Side-chain swaps in a minibinder against a Bacteroides DUF4469 protein

The target was a DUF4469 domain-containing protein from Bacteroides.

Target sequence: MKWIKTESLLMEGLIVPSITGVCDLQSGLTDGTITPCAQLLVSGKHLDMVGLGSIRLCLVSATECQHVIEIAEVYRHTVTQVIVSIPVLEAGEYFPAVEVLREGKESAVYMLPVSWVVKT

Starting binder sequence: GKIRKVSFFIIIELDGKPYIIKFKLLPDGSFYFRINSDDKTEDYIVKLDPPYTISDLIDKAVELLKRFLKKQ

Predicted structure:
Amino acid sequence: MKWIKTESLLMEGLIVPSITGVCDLQSGLTDGTITPCAQLLVSGKHLDMVGLGSIRLCLVSATECQHVIEIAEVYRHTVTQVIVSIPVLEAGEYFPAVEVLREGKESAVYMLPVSWVVKT
Amino acid sequence: GKIRKVSFFIIIELDGKPYIIKFKLLPDGSFYFRINSDDKTEDYIVKLDPPYTISDLIDKAVELLKRFLKKQ
């Protein structure tokens, strides 16, 4: 298992989505432990990039980074907060990501520099 | 608190195939990109004129990916 180590990144010239906190609404944990089929509150910056198309929160498995896992149930989506249901997931490490849909251009999945864990 | 080091990653689908591109902002303000496919890896260092957005970053990553694929 490879850990993604997070360091304060100097992104001042770049406007990108970022996550500042997470709360598993079933367990109350804020340490990045998430629960399949439960609601998750995600706090951050630029989580809704108005005027550039739409952003969708998704997940990427740490062991299969080419496989984007959709999050279909979104209860709140603002610039600073997203509330979603986490899908059915196997135990393991996941990276939150945003799918950036751009009018007339290639879409991309931008992986965020935090990791979340589904425990066994 | 915890101190974490992280690389940013962009996944771009081009012609039905996904590509993972690693990037980071360097201290001098330039961007580092690494593209891997099959047995080949290439690193790119480029500058973007501020201000830039995630869309500008994706445009550059697509350009570099296309250039990388032409070399194959």

Every structure and change in binding described here was predicted, not measured.

The first trial made the binder swaps I3→F and F8→N in the opening loop and I11→M on the first strand. I3 had no stable contact, F8 lay against target M11, Y110 and P113, and I11 paired backbones with target V109 while touching it and M111. The model said the swaps strengthened the interface, and this design became the incumbent, the best so far. The binder shifted, its M11 kept hold of V109, and N8 only grazed the target. No single swap could be credited.

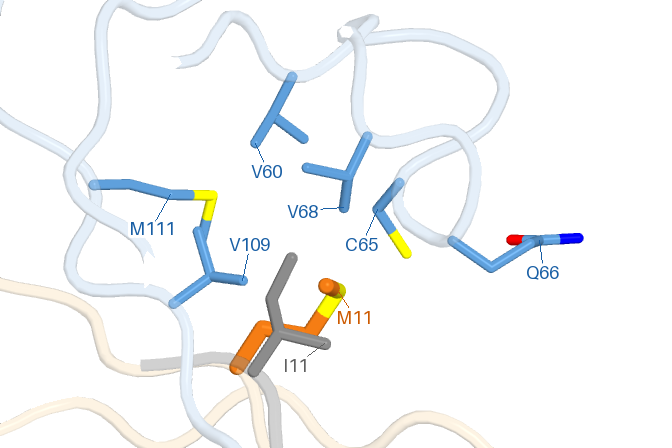
I11→M near target V109 and M111, with the old side chain gray, the new one orange and target residues blue. In every panel, a dashed line is a polar contact in that particular model; the text follows the consensus of the predictions, so the two can differ.

The second trial combined I10→T and I20→L in the strands, T53→I in a loop and K66→M on the helix. I10 had brushed target A108 to Y110 and T53 target L14, while I20 touched target C65 and K66 formed a salt bridge with target E106. The result was a far looser predicted binder than the incumbent. It could not be placed reliably, and the lost charge pair was only one possible cause.

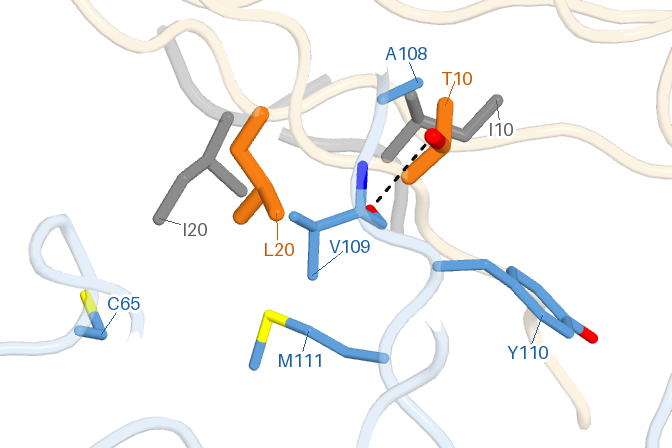
I10→T and I20→L, with target C65 and A108 to M111.

The third trial made L14→D on the binder's first strand, where leucine rested against target E106. After the swap, predicted affinity was far lower. No dependable binding mode emerged, plausibly because aspartate put a negative charge beside a glutamate.

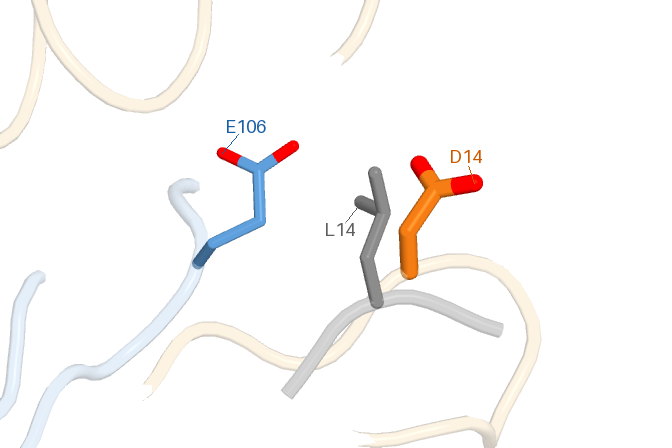
L14→D beside target E106.

The fourth trial made I12→V on the same strand, where isoleucine skimmed target S107 and A108. The model said this weakened the interface. The binder's placement became uncertain, which such faint contacts did not readily explain.

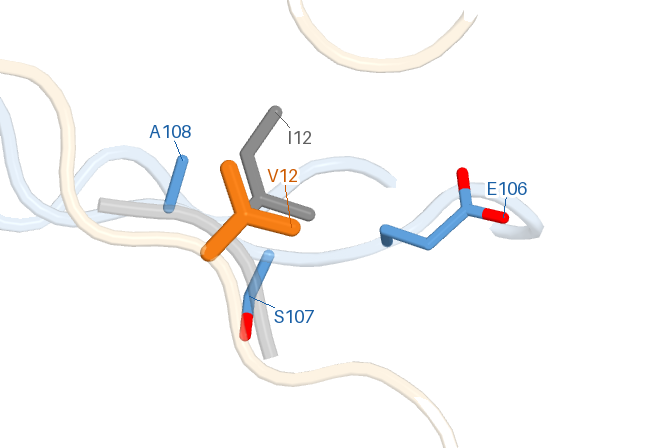
I12→V with target E106, S107 and A108.

The fifth trial made F9→M, at a first-strand residue that lay against target M111 and hydrogen-bonded to its backbone. The resulting binder was predicted to be tighter and became the incumbent. In a shifted pose, methionine kept both interactions and also reached target F95. Its flexible chain probably fitted this hydrophobic patch better than a rigid ring.

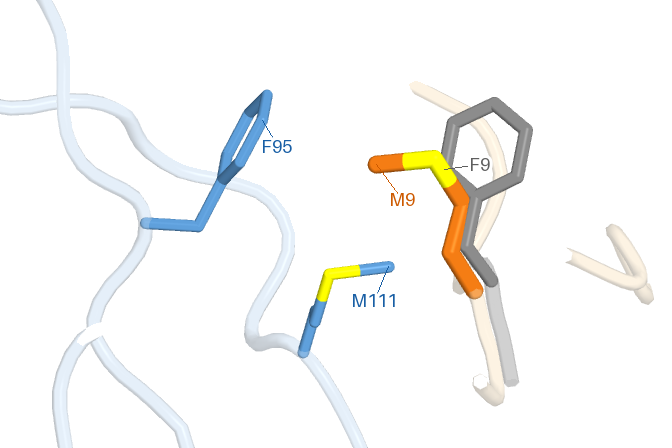
F9→M with target F95 and M111.

The sixth trial made N8→V in the opening loop, where asparagine by now touched and hydrogen-bonded to target Y110. Computed affinity was lower afterward. Valine still touched Y110, but the binder moved and its M9 left target F95. Valine's side chain cannot form hydrogen bonds, which likely contributed.

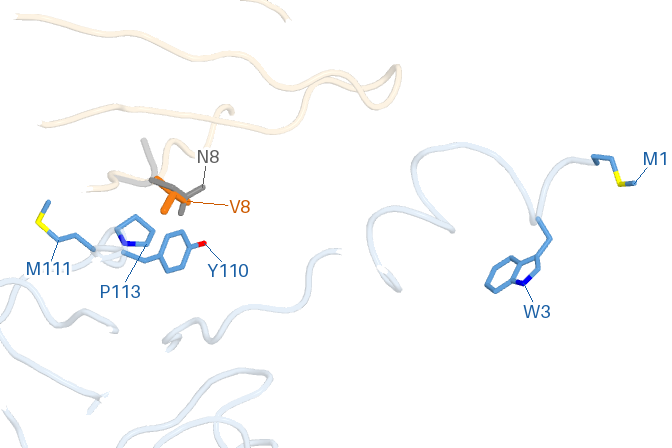
N8→V near target Y110 and P113.

The seventh trial combined N8→F, M11→L, the loop swap Y52→T and the helix swap I58→Q. On the target, the old residues had respectively met Y110, V109, the G13 and L14 pair, and a patch of V100, R102 and A108. The model said the interface was greatly weakened. It found no trustworthy pose; losing N8's hydrogen bond or making position 58 polar could have contributed.

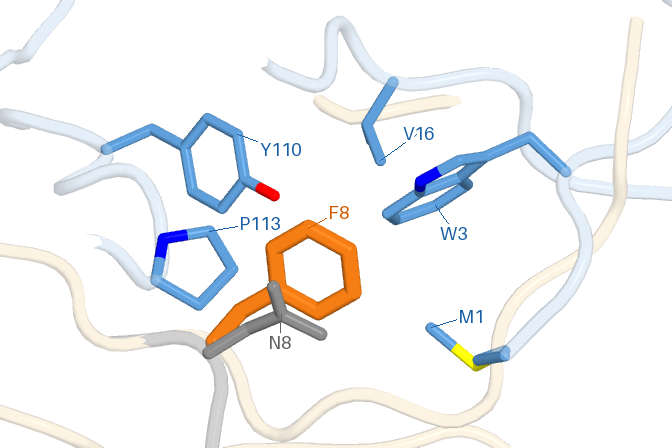
N8→F near target Y110 and P113, with the variant laid onto the earlier design's pose.

The eighth trial made M11→A, F23→T and I58→V. Binder M11 had touched target V109, second-strand F23 target Y110, and I58 target V100, R102 and A108. This gave a much looser predicted binder than the incumbent. No clear pose survived, perhaps because three hydrophobic side chains shrank together.

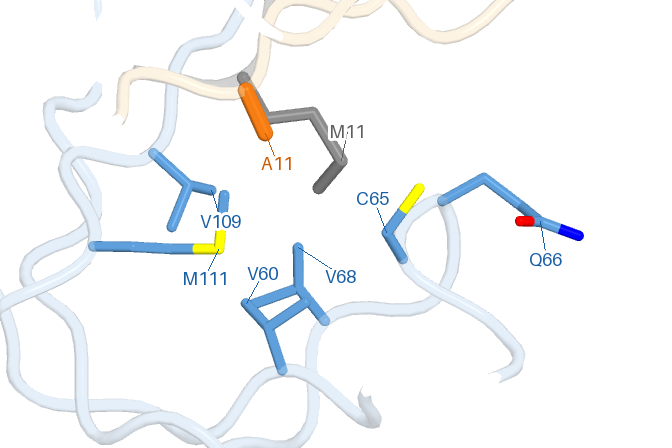
M11→A with target V68, V109 and M111.

The ninth trial made M11→A alone, at the strand position lying against target V109. After this swap, predicted affinity was far lower. Alanine kept the backbone hydrogen bond but lost the packing on V109, and binder I20 and F31 lost contacts too. Strand pairing apparently needed a substantial side chain to support it.

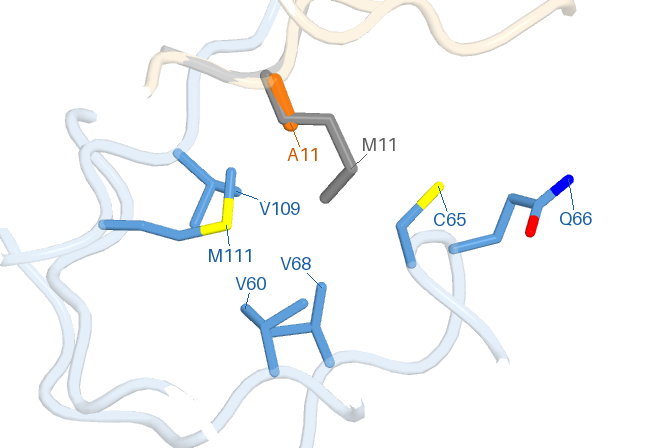
M11→A with target C65, Q66 and V109.

The tenth trial made M11→I, returning the starting residue to that spot against target V109. According to the model, the interface weakened. Isoleucine kept the backbone bond but leaned on target M111 instead, and the shifted binder lost N8's hydrogen bond and M9's contact with target F95. Branching next to the backbone may have suited this site poorly.

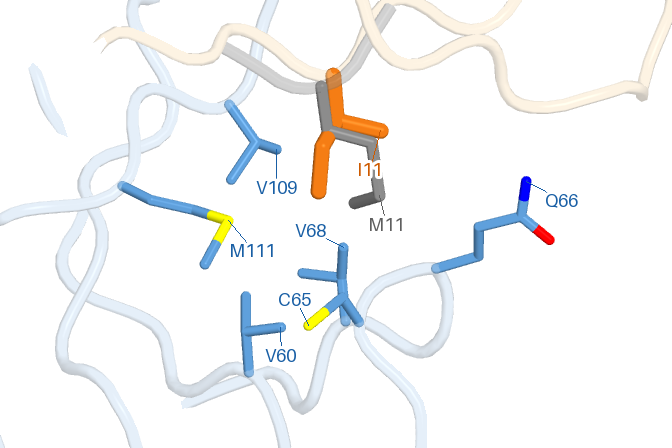
M11→I with target V109 and M111.

The eleventh trial made D59→L on the helix, where aspartate formed salt bridges with target R102 and K105. The variant was modelled as a far looser binder than the incumbent. It had no reliable pose, probably because leucine offered those positive side chains no countercharge.

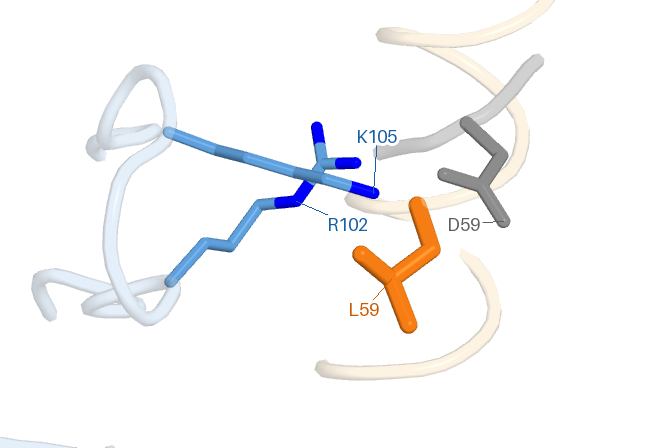
D59→L with target R102 and K105.

The twelfth trial joined the loop swaps F3→H and V6→I to I12→V. F3 had touched target T20, V6 target P113, and I12, faintly, target S107 and A108. Afterward, expected affinity was lower. I6 kept P113, H3 found no steady partner, and the binder shifted, gaining target W3 but losing M9's contact with target F95. I12→V, unfavorable alone, was a reasonable suspect.

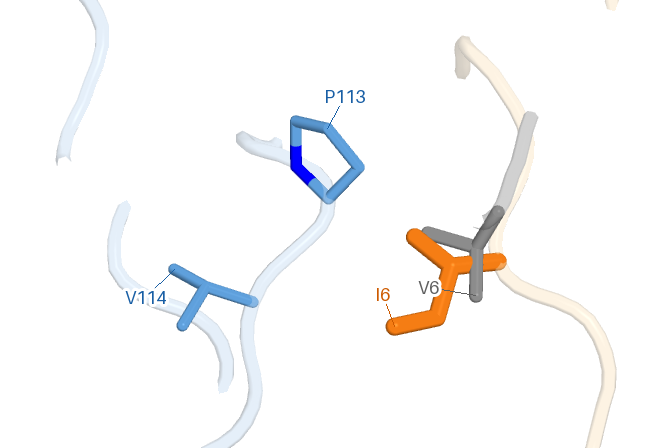
V6→I with target P113 and V114.

The thirteenth trial made M11→D, again replacing the binder methionine against target V109. The model said this severely weakened the interface. No convincing complex formed, consistent with the cost of stripping water from a charge among largely nonpolar neighbors.

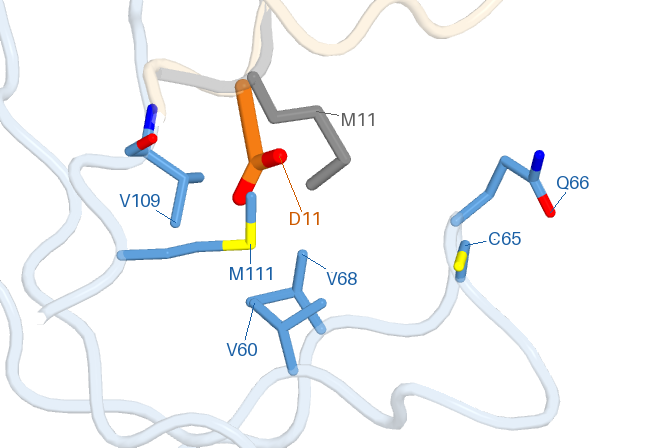
M11→D near target V68, V109 and M111, with the variant laid onto the earlier design's pose.

The fourteenth trial made Y52→V in the loop before the helix, where tyrosine rested on target G13 and L14. The result was a tighter predicted binder and the new incumbent. V52 formed backbone hydrogen bonds with target G13 and I15, and binder I54 added another with I15, although binder S55 lost its bonds to target R102. The smaller side chain probably let the backbones approach each other.

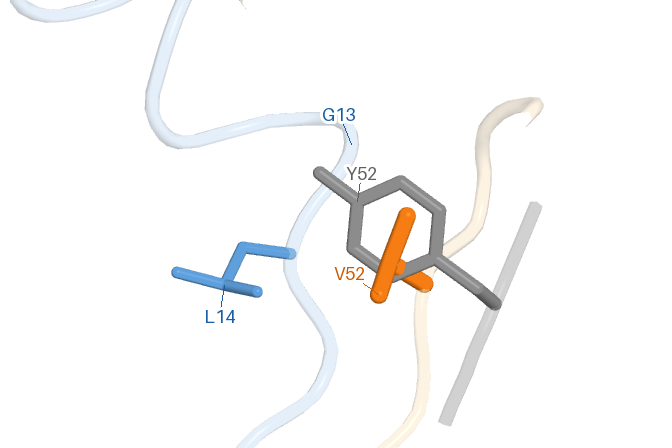
Y52→V with target G13 and L14, the old binder laid onto the new pose.

The fifteenth trial combined R4→P, M11→L, L25→R and S55→E. Loop residue R4 had a salt bridge with target E93, binder M11 held target V109, second-strand L25 grazed target M11, and helix residue S55 had no regular partner. Predicted affinity was higher afterward, and all four swaps entered the incumbent. L11 preserved the V109 interactions, and R25 touched target L10 and hydrogen-bonded to its backbone, while P4 and E55 made no lasting contact. R25 may have helped, but it was never tested alone.

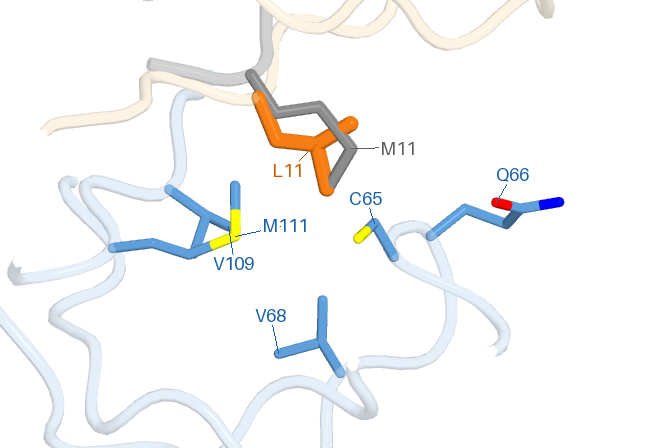
M11→L with target V68, V109 and M111.

The sixteenth trial made I58→V, V62→I and L64→N on the helix. I58 had touched target V100, R102 and A108, V62 target E106, and L64 nothing on the target steadily. The model said the interface was about as strong as before, so the incumbent stayed. V58 let go of R102 while I62 picked it up, suggesting compensation, and N64 remained unengaged.

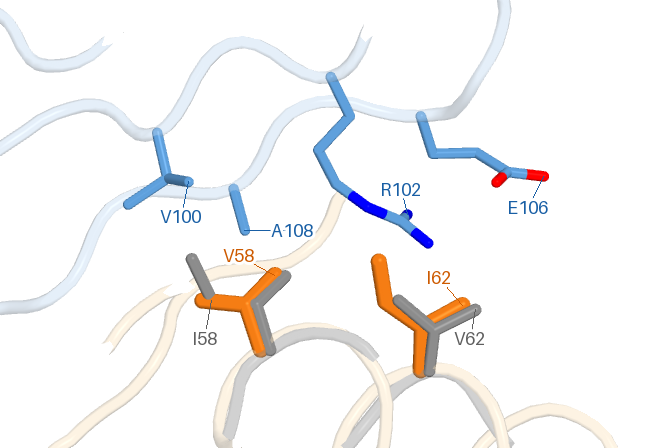
I58→V and V62→I with target V100, R102, E106 and A108.

The seventeenth trial made P50→N, at a loop residue just within reach of target G13. The variant was predicted to bind about as tightly as the incumbent and was not kept. Asparagine settled against G13, apparently adding too little to matter.

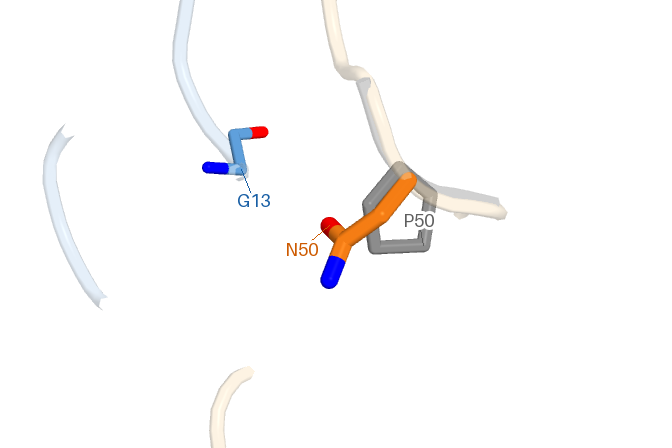
P50→N beside target G13.

The eighteenth trial made V62→R on the helix, where valine touched target E106. After the swap, computed affinity was lower. Arginine formed a salt bridge with E106 and bonded to its backbone, but binder K66 lost its own bridge there and I58 lost target R102. The new charge pair seemed to displace an existing one at the expense of packing.

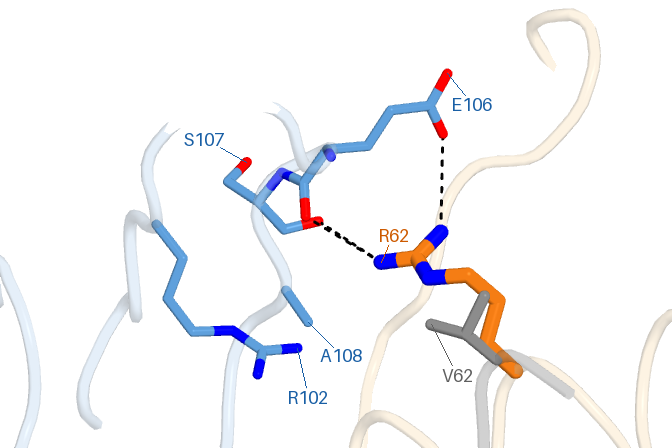
V62→R with target R102 and E106.

The nineteenth trial made V6→I alone, where the loop valine now touched target F95, P113, V114 and S115. The model said interface strength was essentially unchanged, and the incumbent stayed. Isoleucine kept all but F95, so the extra bulk seemed tolerated without benefit.

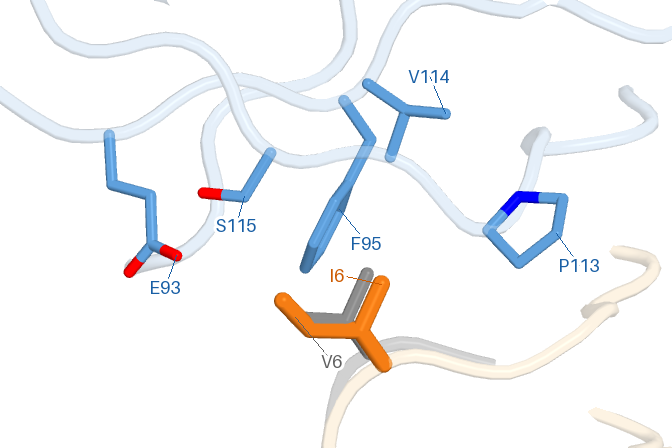
V6→I with target F95, P113, V114 and S115.

The best design overall came from the fifteenth trial and was predicted to bind far better than the start, with a confidently modelled interface. Relative to the start, it carried I3→F, R4→P, F8→N, F9→M, I11→L, L25→R, Y52→V and S55→E.

Final binder sequence: GKFPKVSNMILIELDGKPYIIKFKRLPDGSFYFRINSDDKTEDYIVKLDPPVTIEDLIDKAVELLKRFLKKQ

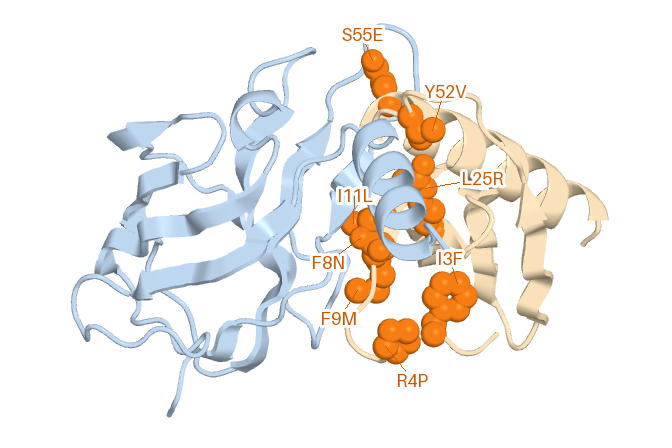
The final complex, with the target pale blue, the binder pale orange and side chains that differ from the start as orange spheres.

The predictions favored a binder whose positions 9 and 11 paired backbones with target M111 and V109 and added hydrophobic packing. Methionine beat phenylalanine at 9. Position 11 suited methionine or leucine, while isoleucine fared worse and alanine or aspartate far worse. Nearby, asparagine at 8 bonded to target Y110, and valine or isoleucine at 6 covered target P113.

They also favored valine at 52, with that loop's backbone bonded to target G13 and I15. On the helix, the best design kept aliphatic residues at 54, 58 and 62, aspartate at 59 facing target R102 and K105, and lysine at 66 facing target E106. Binder F23, R25 and F31 added contacts whose separate worth was untested. Changes to avoid, by these predictions, included shortening binder I12, trading D59's charge for leucine, placing an acid at binder position 14, and adding an arginine at 62 to compete for an already paired glutamate.